Minibinder variants against a DUF5675 domain-containing protein

The target is a DUF5675 domain-containing protein from unclassified Ackermannviridae.

Target sequence: MELELVSKRVVDGATLGDFYVDGEWVGFTLEDGPEGPEGKIDGKTRIPRGRYPIKFREVLSGKTKQYRNKAKYSSFFTWHLELQDVPNYEYVYIHAGNTPEHTLGCILVGYTQEWDKAFVGRSGDCFSAIYKRVQQALVDGDEVWITVQ

Starting binder: QTAKERFLKAAKTFYEMRKERGGVDLSELKEAIELAEKGQITKAQFKKVMEKTLAAIKGIDLDMEEFAENLIDDLDAIKNFQ

The two are predicted to dock like this:
């Protein structure tokens, strides 16, 4: 399974883009802003552009428990989807959220966006749809890769 | 940047965006954000204001309803709010 994040623009220090699963558009993305002359700034800098494996993170973290207990996700959510081998980043997920303050290097997804806002909407529904497809691929033993460009 | 600082920045973004859409009184939320910046409001008090705000927008604005729900979840996760 091939995921693709295509960066489109920077708005208010956030990166907005498009998300594809096996060539099909499945939603919008929100990331932190690009690296500036000072390099990586913790909590404010997007991950390096590149190609990363995706695997389950099989750890009962507080965030894993939160998602498992939320009615919106509890029927299907097992483990976070984690990007592997991201230089100088740990715990990089694809997850739900609306603004850059939620990202911390993660990739947020949503069905709606505002042209001039660092925002994605209907993130929970978009995340749920993407999660179920990727989850099924991983459970079936398929490799899942994301290209972040 | 602390978890509280990130939360309050997101709460301000919510306030400004919802204010632009109009039709809902956000004065209690604005005051709660200002008090939280001064350490003058508890987590429980702030949460009550957030829940009241969510109730006022429920069924009117799906994107902002989701945003408010996510903010409440973020607030619950903060241990040392005040």
């Amino acid at each position: 399974m091939e995921l693709e994040l295509v960066s489109k623009r920077v708005v208010d220090g956030a990166t907005l883009g498009d998300f594809y699963v096996d060539g099909e558009w499945v939603g919008f993305t929100l990331e932190d802003g690009p690296e500036g002359p000072e390099g990586k700034i913790d909590g404010k800098t997007r991950i390096p552009r590149g190609r990363y494996p995706i695997k389950f993170r099989e750890v009962l973290s507080g965030k894993t428990k939160q998602y498992r207990n939320k009615a919106k996700y509890s029927s299907f959510f097992t483990w976070h989807l984690e990007l592997q081998d991201v230089p100088n980043y740990e715990y990089v997920y694809i997850h739900a959220g609306n603004t850059p303050e939620h990202t911390l290097g993660c990739i947020l997804v949503g069905y709606t966006q505002e042209w001039d806002k660092a925002f994605v909407g209907r993130s929970g529904d978009c995340f749920s749809a993407i999660y179920k497809r990727v989850q099924q691929a991983l459970v079936d033993g398929d490799e899942v890769w994301i290209t972040v460009q | 940047q602390t978890a509280k600082e990130r939360f309050l920045k997101a709460a301000k973004t919510f306030y400004e965006m919802r204010k632009e859409r109009g039709g809902v009184d956000l004065s209690e939320l604005k005051e709660a954000i200002e008090l939280a910046e001064k350490g003058q409001i508890t987590k429980a008090q702030f949460k009550k204001v957030m829940e009241k705000t969510l109730a006022a927008i429920k069924g009117i604005d799906l994107d902002m309803e989701e945003f408010a729900e996510n903010l409440i979840d973020d607030l619950d996760a903060i241990k040392n709010f005040q």

Nothing here has been measured: both the structures and the effects on binding are computer predictions.

1. The first mutant is R6K/M17Q/E20D/N70S, with the starting binder as the template. In binder helix 1, R6 rests against target E101 and L104, M17 lies on target E114, K117 and F119, and E20 forms a salt bridge with target K117. In helix 4, N70 hydrogen bonds to target N98. If you make these replacements, predicted binding goes down sharply. The mutant has no reliable placement on the target, so its contacts are unknown. Shorter side chains may fall short of their partners, and glutamine is a polar substitute for methionine beside an aromatic ring, but no single replacement can be blamed.

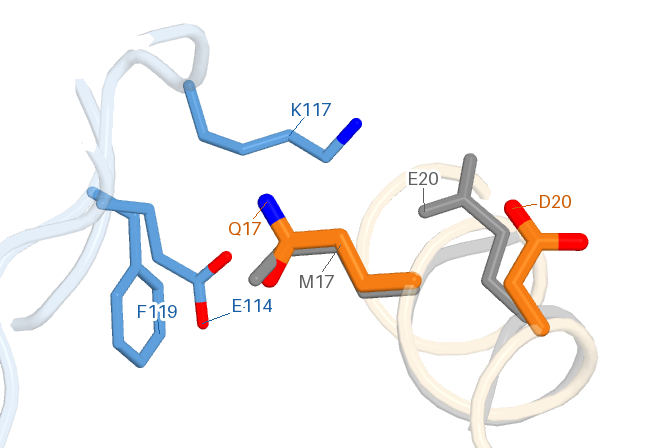
M17Q and E20D, laid onto the template's pose near target E114, K117 and F119, with old side chains gray, new ones orange and target residues blue. Each close-up shows one of several predicted models, with close polar atoms joined by dashes; the description keeps to bonds found in a majority of the models.

2. Next is E20K/D63G/E66D/F67L. Binder E20 pairs with target K117, and the other positions are in helix 4. D63 contacts target T112, F119, G121 and the R122 backbone. E66 pairs with target K72 and hydrogen bonds to N98 and the backbone of R122, S123 and G124, while F67 sits against target N98, T99 and F119. This mutant is predicted to underperform the template by a wide margin, and no convincing complex emerges. Possible causes include a lysine facing target K117, a helix-weakening glycine and the loss of an aromatic ring.

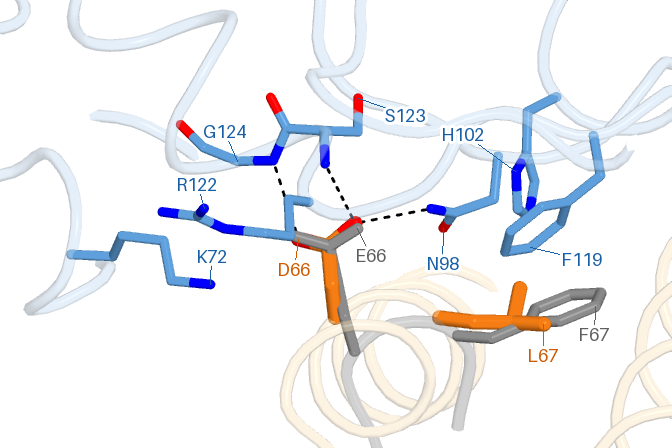
E66D and F67L with target K72, N98, H102, F119 and R122 to G124.

3. Now take E66D alone, shortening the binder glutamate that reaches target K72, N98 and R122 to G124. For this binder, the replacement is predicted to help binding greatly. Aspartate keeps the hydrogen bonds to N98 and the target backbone, and still fits against R122 and S123. Target K72 now pairs with binder E69 instead, while binder D73 gains a backbone hydrogen bond with target Q66 and settles against target K70. The shorter acid probably lets helix 4 seat better. This also suggests that the trouble in mutant 2 comes from its other replacements. E66D becomes the template.

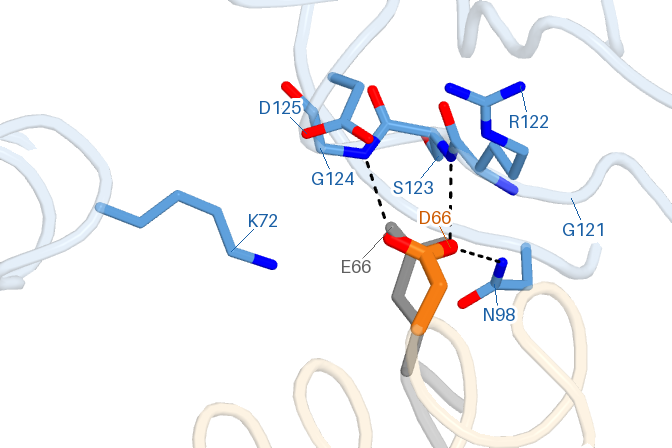
E66D with target K72, N98 and G121 to D125.

4. D76E lengthens an acid in binder helix 4 that has no lasting contact with the target. It likely makes the binder neither tighter nor looser than the template. The glutamate finds no partner either, and a salt bridge appearing between binder D66 and target K72 brings no evident benefit. The template is unchanged.

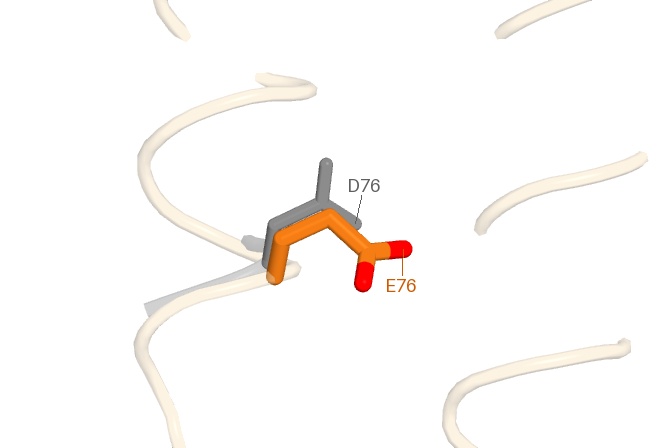
D76E, with no target residue close enough to draw.

5. In E28D/Q45E/M50L/D66E, the first three positions lie in binder helices 2 and 3, off the interface, whereas D66 holds target N98 and the R122 to G124 backbone. Predicted binding after these replacements is much weaker. E66 keeps those hydrogen bonds, but binder E69 loses target K72, and binder D73 loses the contacts it gained with target Q66 and K70. Since this undoes the gains of mutant 3, D66E is the main suspect, although the other replacements could contribute.

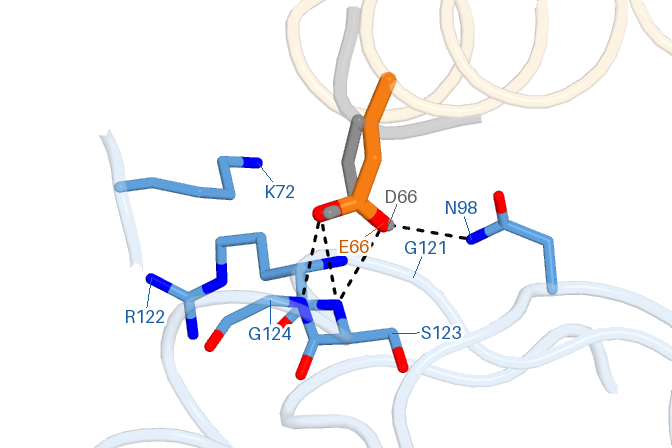
D66E with target K72, N98 and G121 to G124.

6. K9W replaces a lysine in binder helix 1 that lies along target E101 and forms a salt bridge with it. If you make this replacement, binding is expected to go down. Tryptophan still touches E101 and hydrogen bonds to it, but carries no charge. A neutral hydrogen bond is apparently a poor trade for the ion pair, so the lysine stays.

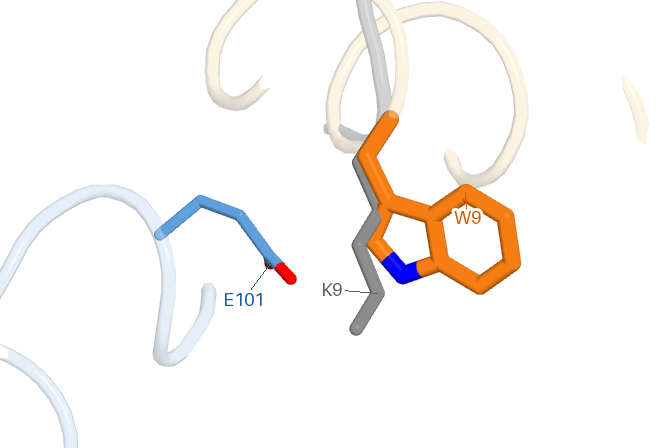
K9W beside target E101.

7. E16D shortens an acid in binder helix 1 that makes no consistent target contact. In the prediction, this mutant roughly matches the template. The aspartate is also unengaged and keeps the same charge, which probably explains the tolerance. It is not carried forward.

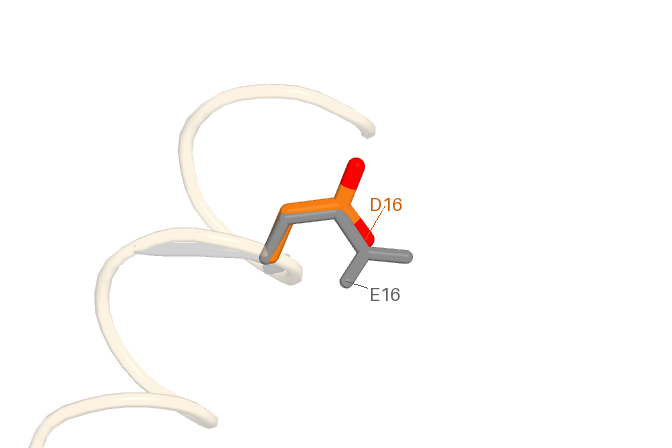
E16D, with no target residue near enough to show.

8. R21M swaps the helix 1 arginine that pairs with target E114 for a long, uncharged side chain. For this binder, it is predicted to hinder binding severely. Methionine makes no lasting contact, and nearby binder M17 loses touch with target K117. Binder D66 picks up target K72, but that does not compensate. The salt bridge to E114 likely anchors this end of helix 1.

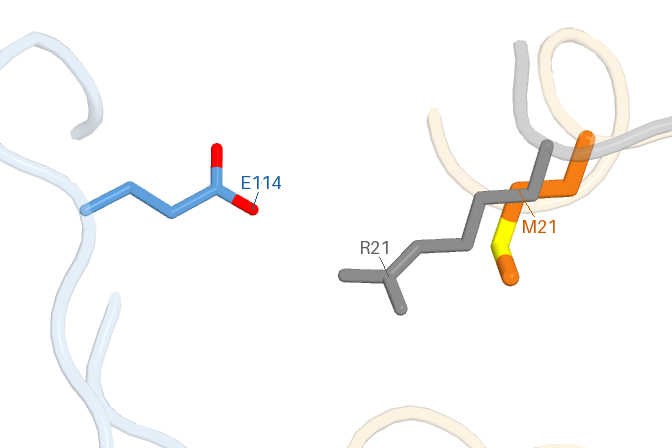
R21M beside target E114.

9. R6E/K9F/E20S/D74K alters binder R6 and K9, both on target E101, along with E20, the partner of target K117, and D74 in helix 4, which hydrogen bonds to target H102. The set likely makes a far looser binder than the template, and its position on the target is too uncertain to read contacts from. Plausibly, removing the positive charges around E101 and adding an acid there turns attraction into repulsion, though the changes at 20 and 74 may matter too.

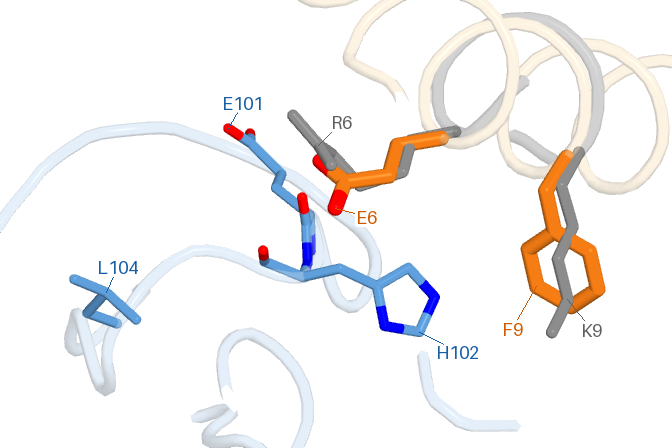
R6E and K9F with target E101, H102 and L104.

10. R21Y/D63N/F67Y/N70Y changes binder R21, which pairs with target E114; D63, which hydrogen bonds to target T112 and touches F119 and G121; and F67 and N70, which both meet target N98. Modelled binding after these replacements is far weaker, with no dependable binding mode. Losing the arginine is costly in mutant 8 and may be so again, and the tyrosines at 67 and 70 could crowd the target loop around N98.

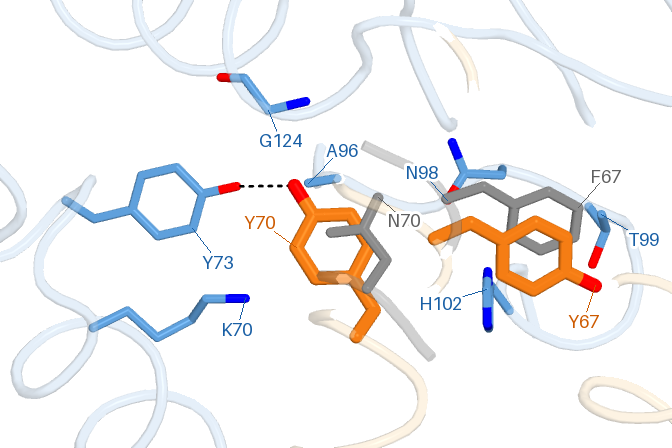
F67Y and N70Y with target K70, Y73, N98, T99 and H102.

11. E20F/D63E/D66T/F67V replaces the binder's partner for target K117 and the helix 4 residues that cover target N98, T99, T112, F119 and R122 to G124. If you make these replacements, predicted binding drops steeply, and no trustworthy complex is obtained. Threonine lacks the carboxylate that suits the target's backbone amides, and both it and valine are beta-branched, which helices tend to dislike. These are reasonable suspects, but their effects cannot be separated from the rest.

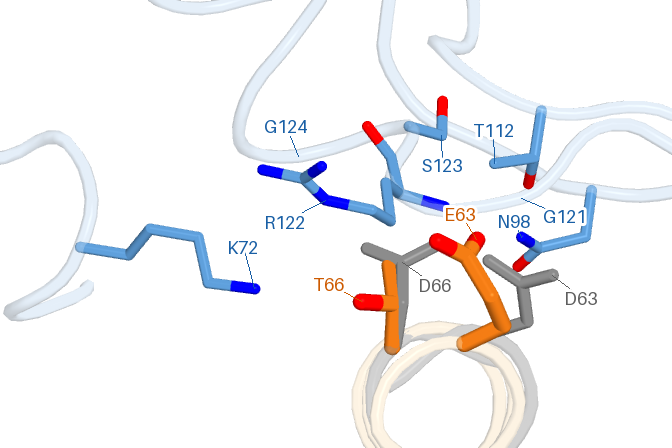
D63E and D66T, laid onto the template's pose near target K72, N98, T112 and G121 to G124.

12. Q1D changes the binder's first residue, which only grazes target K44. This mutant is predicted to perform about as well as the template. Aspartate forms no stable contact despite the lysine's opposite charge, perhaps because a chain end is too mobile. The template keeps Q1.

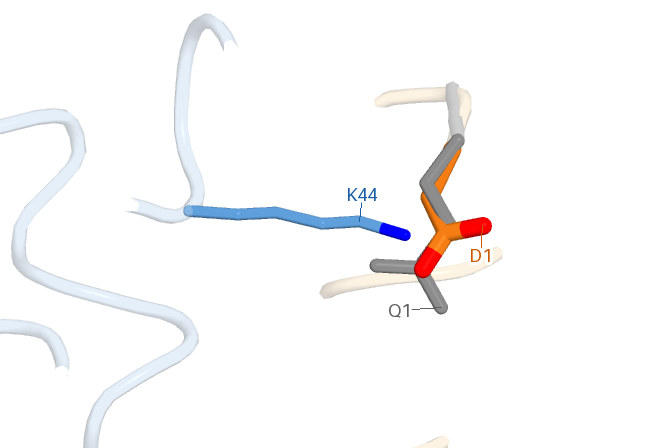
Q1D near target K44.

13. R18L/E31A/E51K/D76E makes a replacement in each of the binder's four helices, all at positions without a persistent target contact. For this binder, the combination is predicted to help binding. None of the new side chains engages the target, so contacts do not explain the gain. Leucine and alanine favor helices and might steady the fold, but that is a guess. D76E alone is neutral in mutant 4, and the others are not tested singly. The whole set joins E66D in the template.

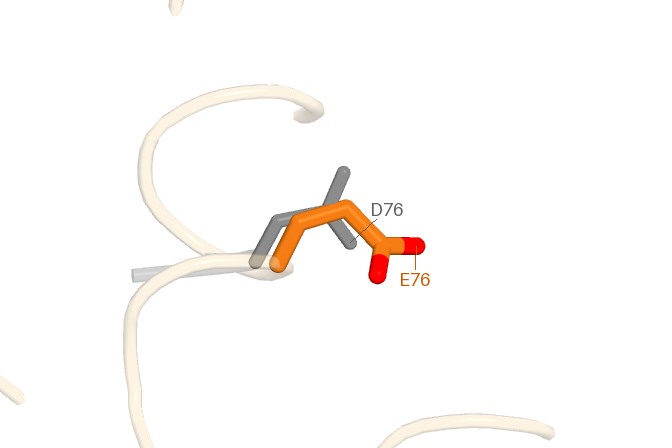
D76E, with no target residue within drawing range.

14. In R6M/K9E/L62I/E69R, binder R6 starts out on target E101 and L104, K9 pairs with target E101, L62 leans on target R122, and E69 pairs with target K72. These replacements likely make the binder much looser than the template. M6 keeps only L104, and E9 gains a salt bridge with target K44 but sits close to the like-charged E101. I62 still touches R122, R69 has no partner, and binder D66 loses its packing against target S123. The charge reversals are the likeliest causes, as each breaks an existing ion pair.

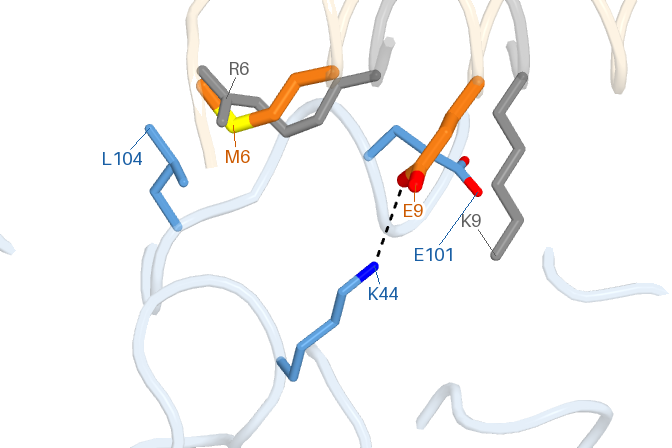
R6M and K9E with target K44, E101 and L104.

15. A77S adds a hydroxyl to a residue in binder helix 4 that just brushes target Q66. Predicted binding afterwards is about the same. Serine's contact with Q66 is equally marginal, and binder D63 sits near the like-charged target E114 without obvious cost. Position 77 seems too peripheral for so small a change to matter, and alanine stays.

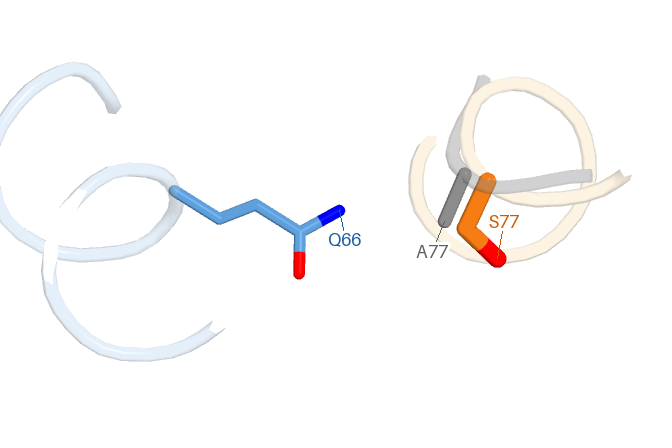
A77S near target Q66.

16. D66E, this time alone, lengthens the binder aspartate that holds target N98 and the R122 to G124 backbone. If you make this replacement, computed binding goes down a long way. Glutamate keeps those hydrogen bonds and pairs with target K72, while binder D63 gains a hydrogen bond to the target R122 backbone. However, binder E69 loses K72, L62 comes away from R122, and D63 no longer lies snugly on T112. In line with mutants 3 and 5, the extra methylene seems to spoil the fit of its neighbors along helix 4.

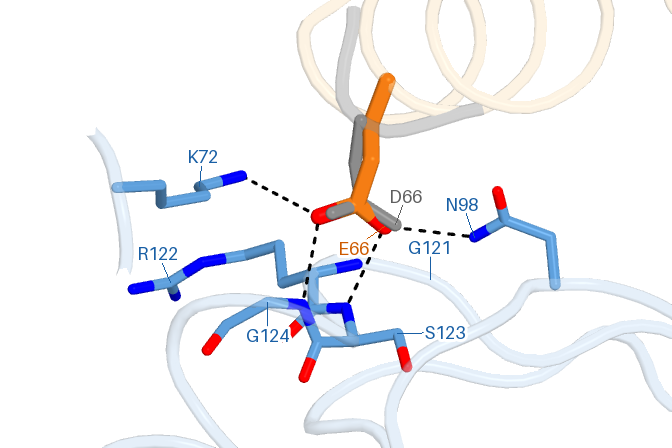
D66E with target K72, N98 and G121 to G124.

The best design overall is mutant 13, which carries R18L/E31A/E51K/E66D/D76E relative to the start. It is predicted to bind far better than the starting binder, with a confidently modelled interface.

Final binder: QTAKERFLKAAKTFYEMLKERGGVDLSELKAAIELAEKGQITKAQFKKVMKKTLAAIKGIDLDMEDFAENLIDDLEAIKNFQ

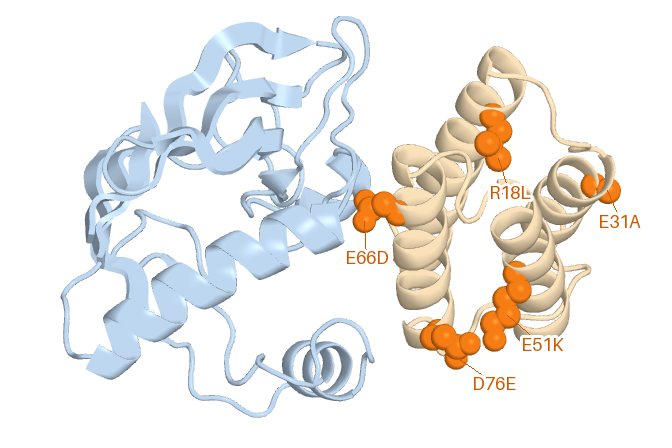
The final complex, with the target pale blue, the binder pale orange and the side chains that differ from the start as orange spheres.

The predictions favor a binder that meets this target with helices 1 and 4. The clearest preference is for aspartate over glutamate at binder position 66, where it hydrogen bonds to target N98 and the R122 to G124 backbone and leaves target K72 to binder E69. Helix 1 does best with positive side chains facing the target's acids: lysine at 9 for E101 and arginine at 21 for E114.

The supporting positions are less certain, because they are changed only in groups or not at all. The favored design keeps nonpolar M17 and F67 on target F119, R6 on target E101 and L104, and L62 on target R122. Binder E20 and D73 pair with target K117 and K70, while D63, N70 and D74 hydrogen bond to target T112, N98 and H102, respectively.

On these predictions, avoid lengthening the acid at 66, trading the charges at 9 or 21 for hydrophobic bulk, or replacing several interface residues at once. Small changes at 1, 16, 76 and 77 make little difference, though a combination of replacements away from the interface can still improve predicted binding.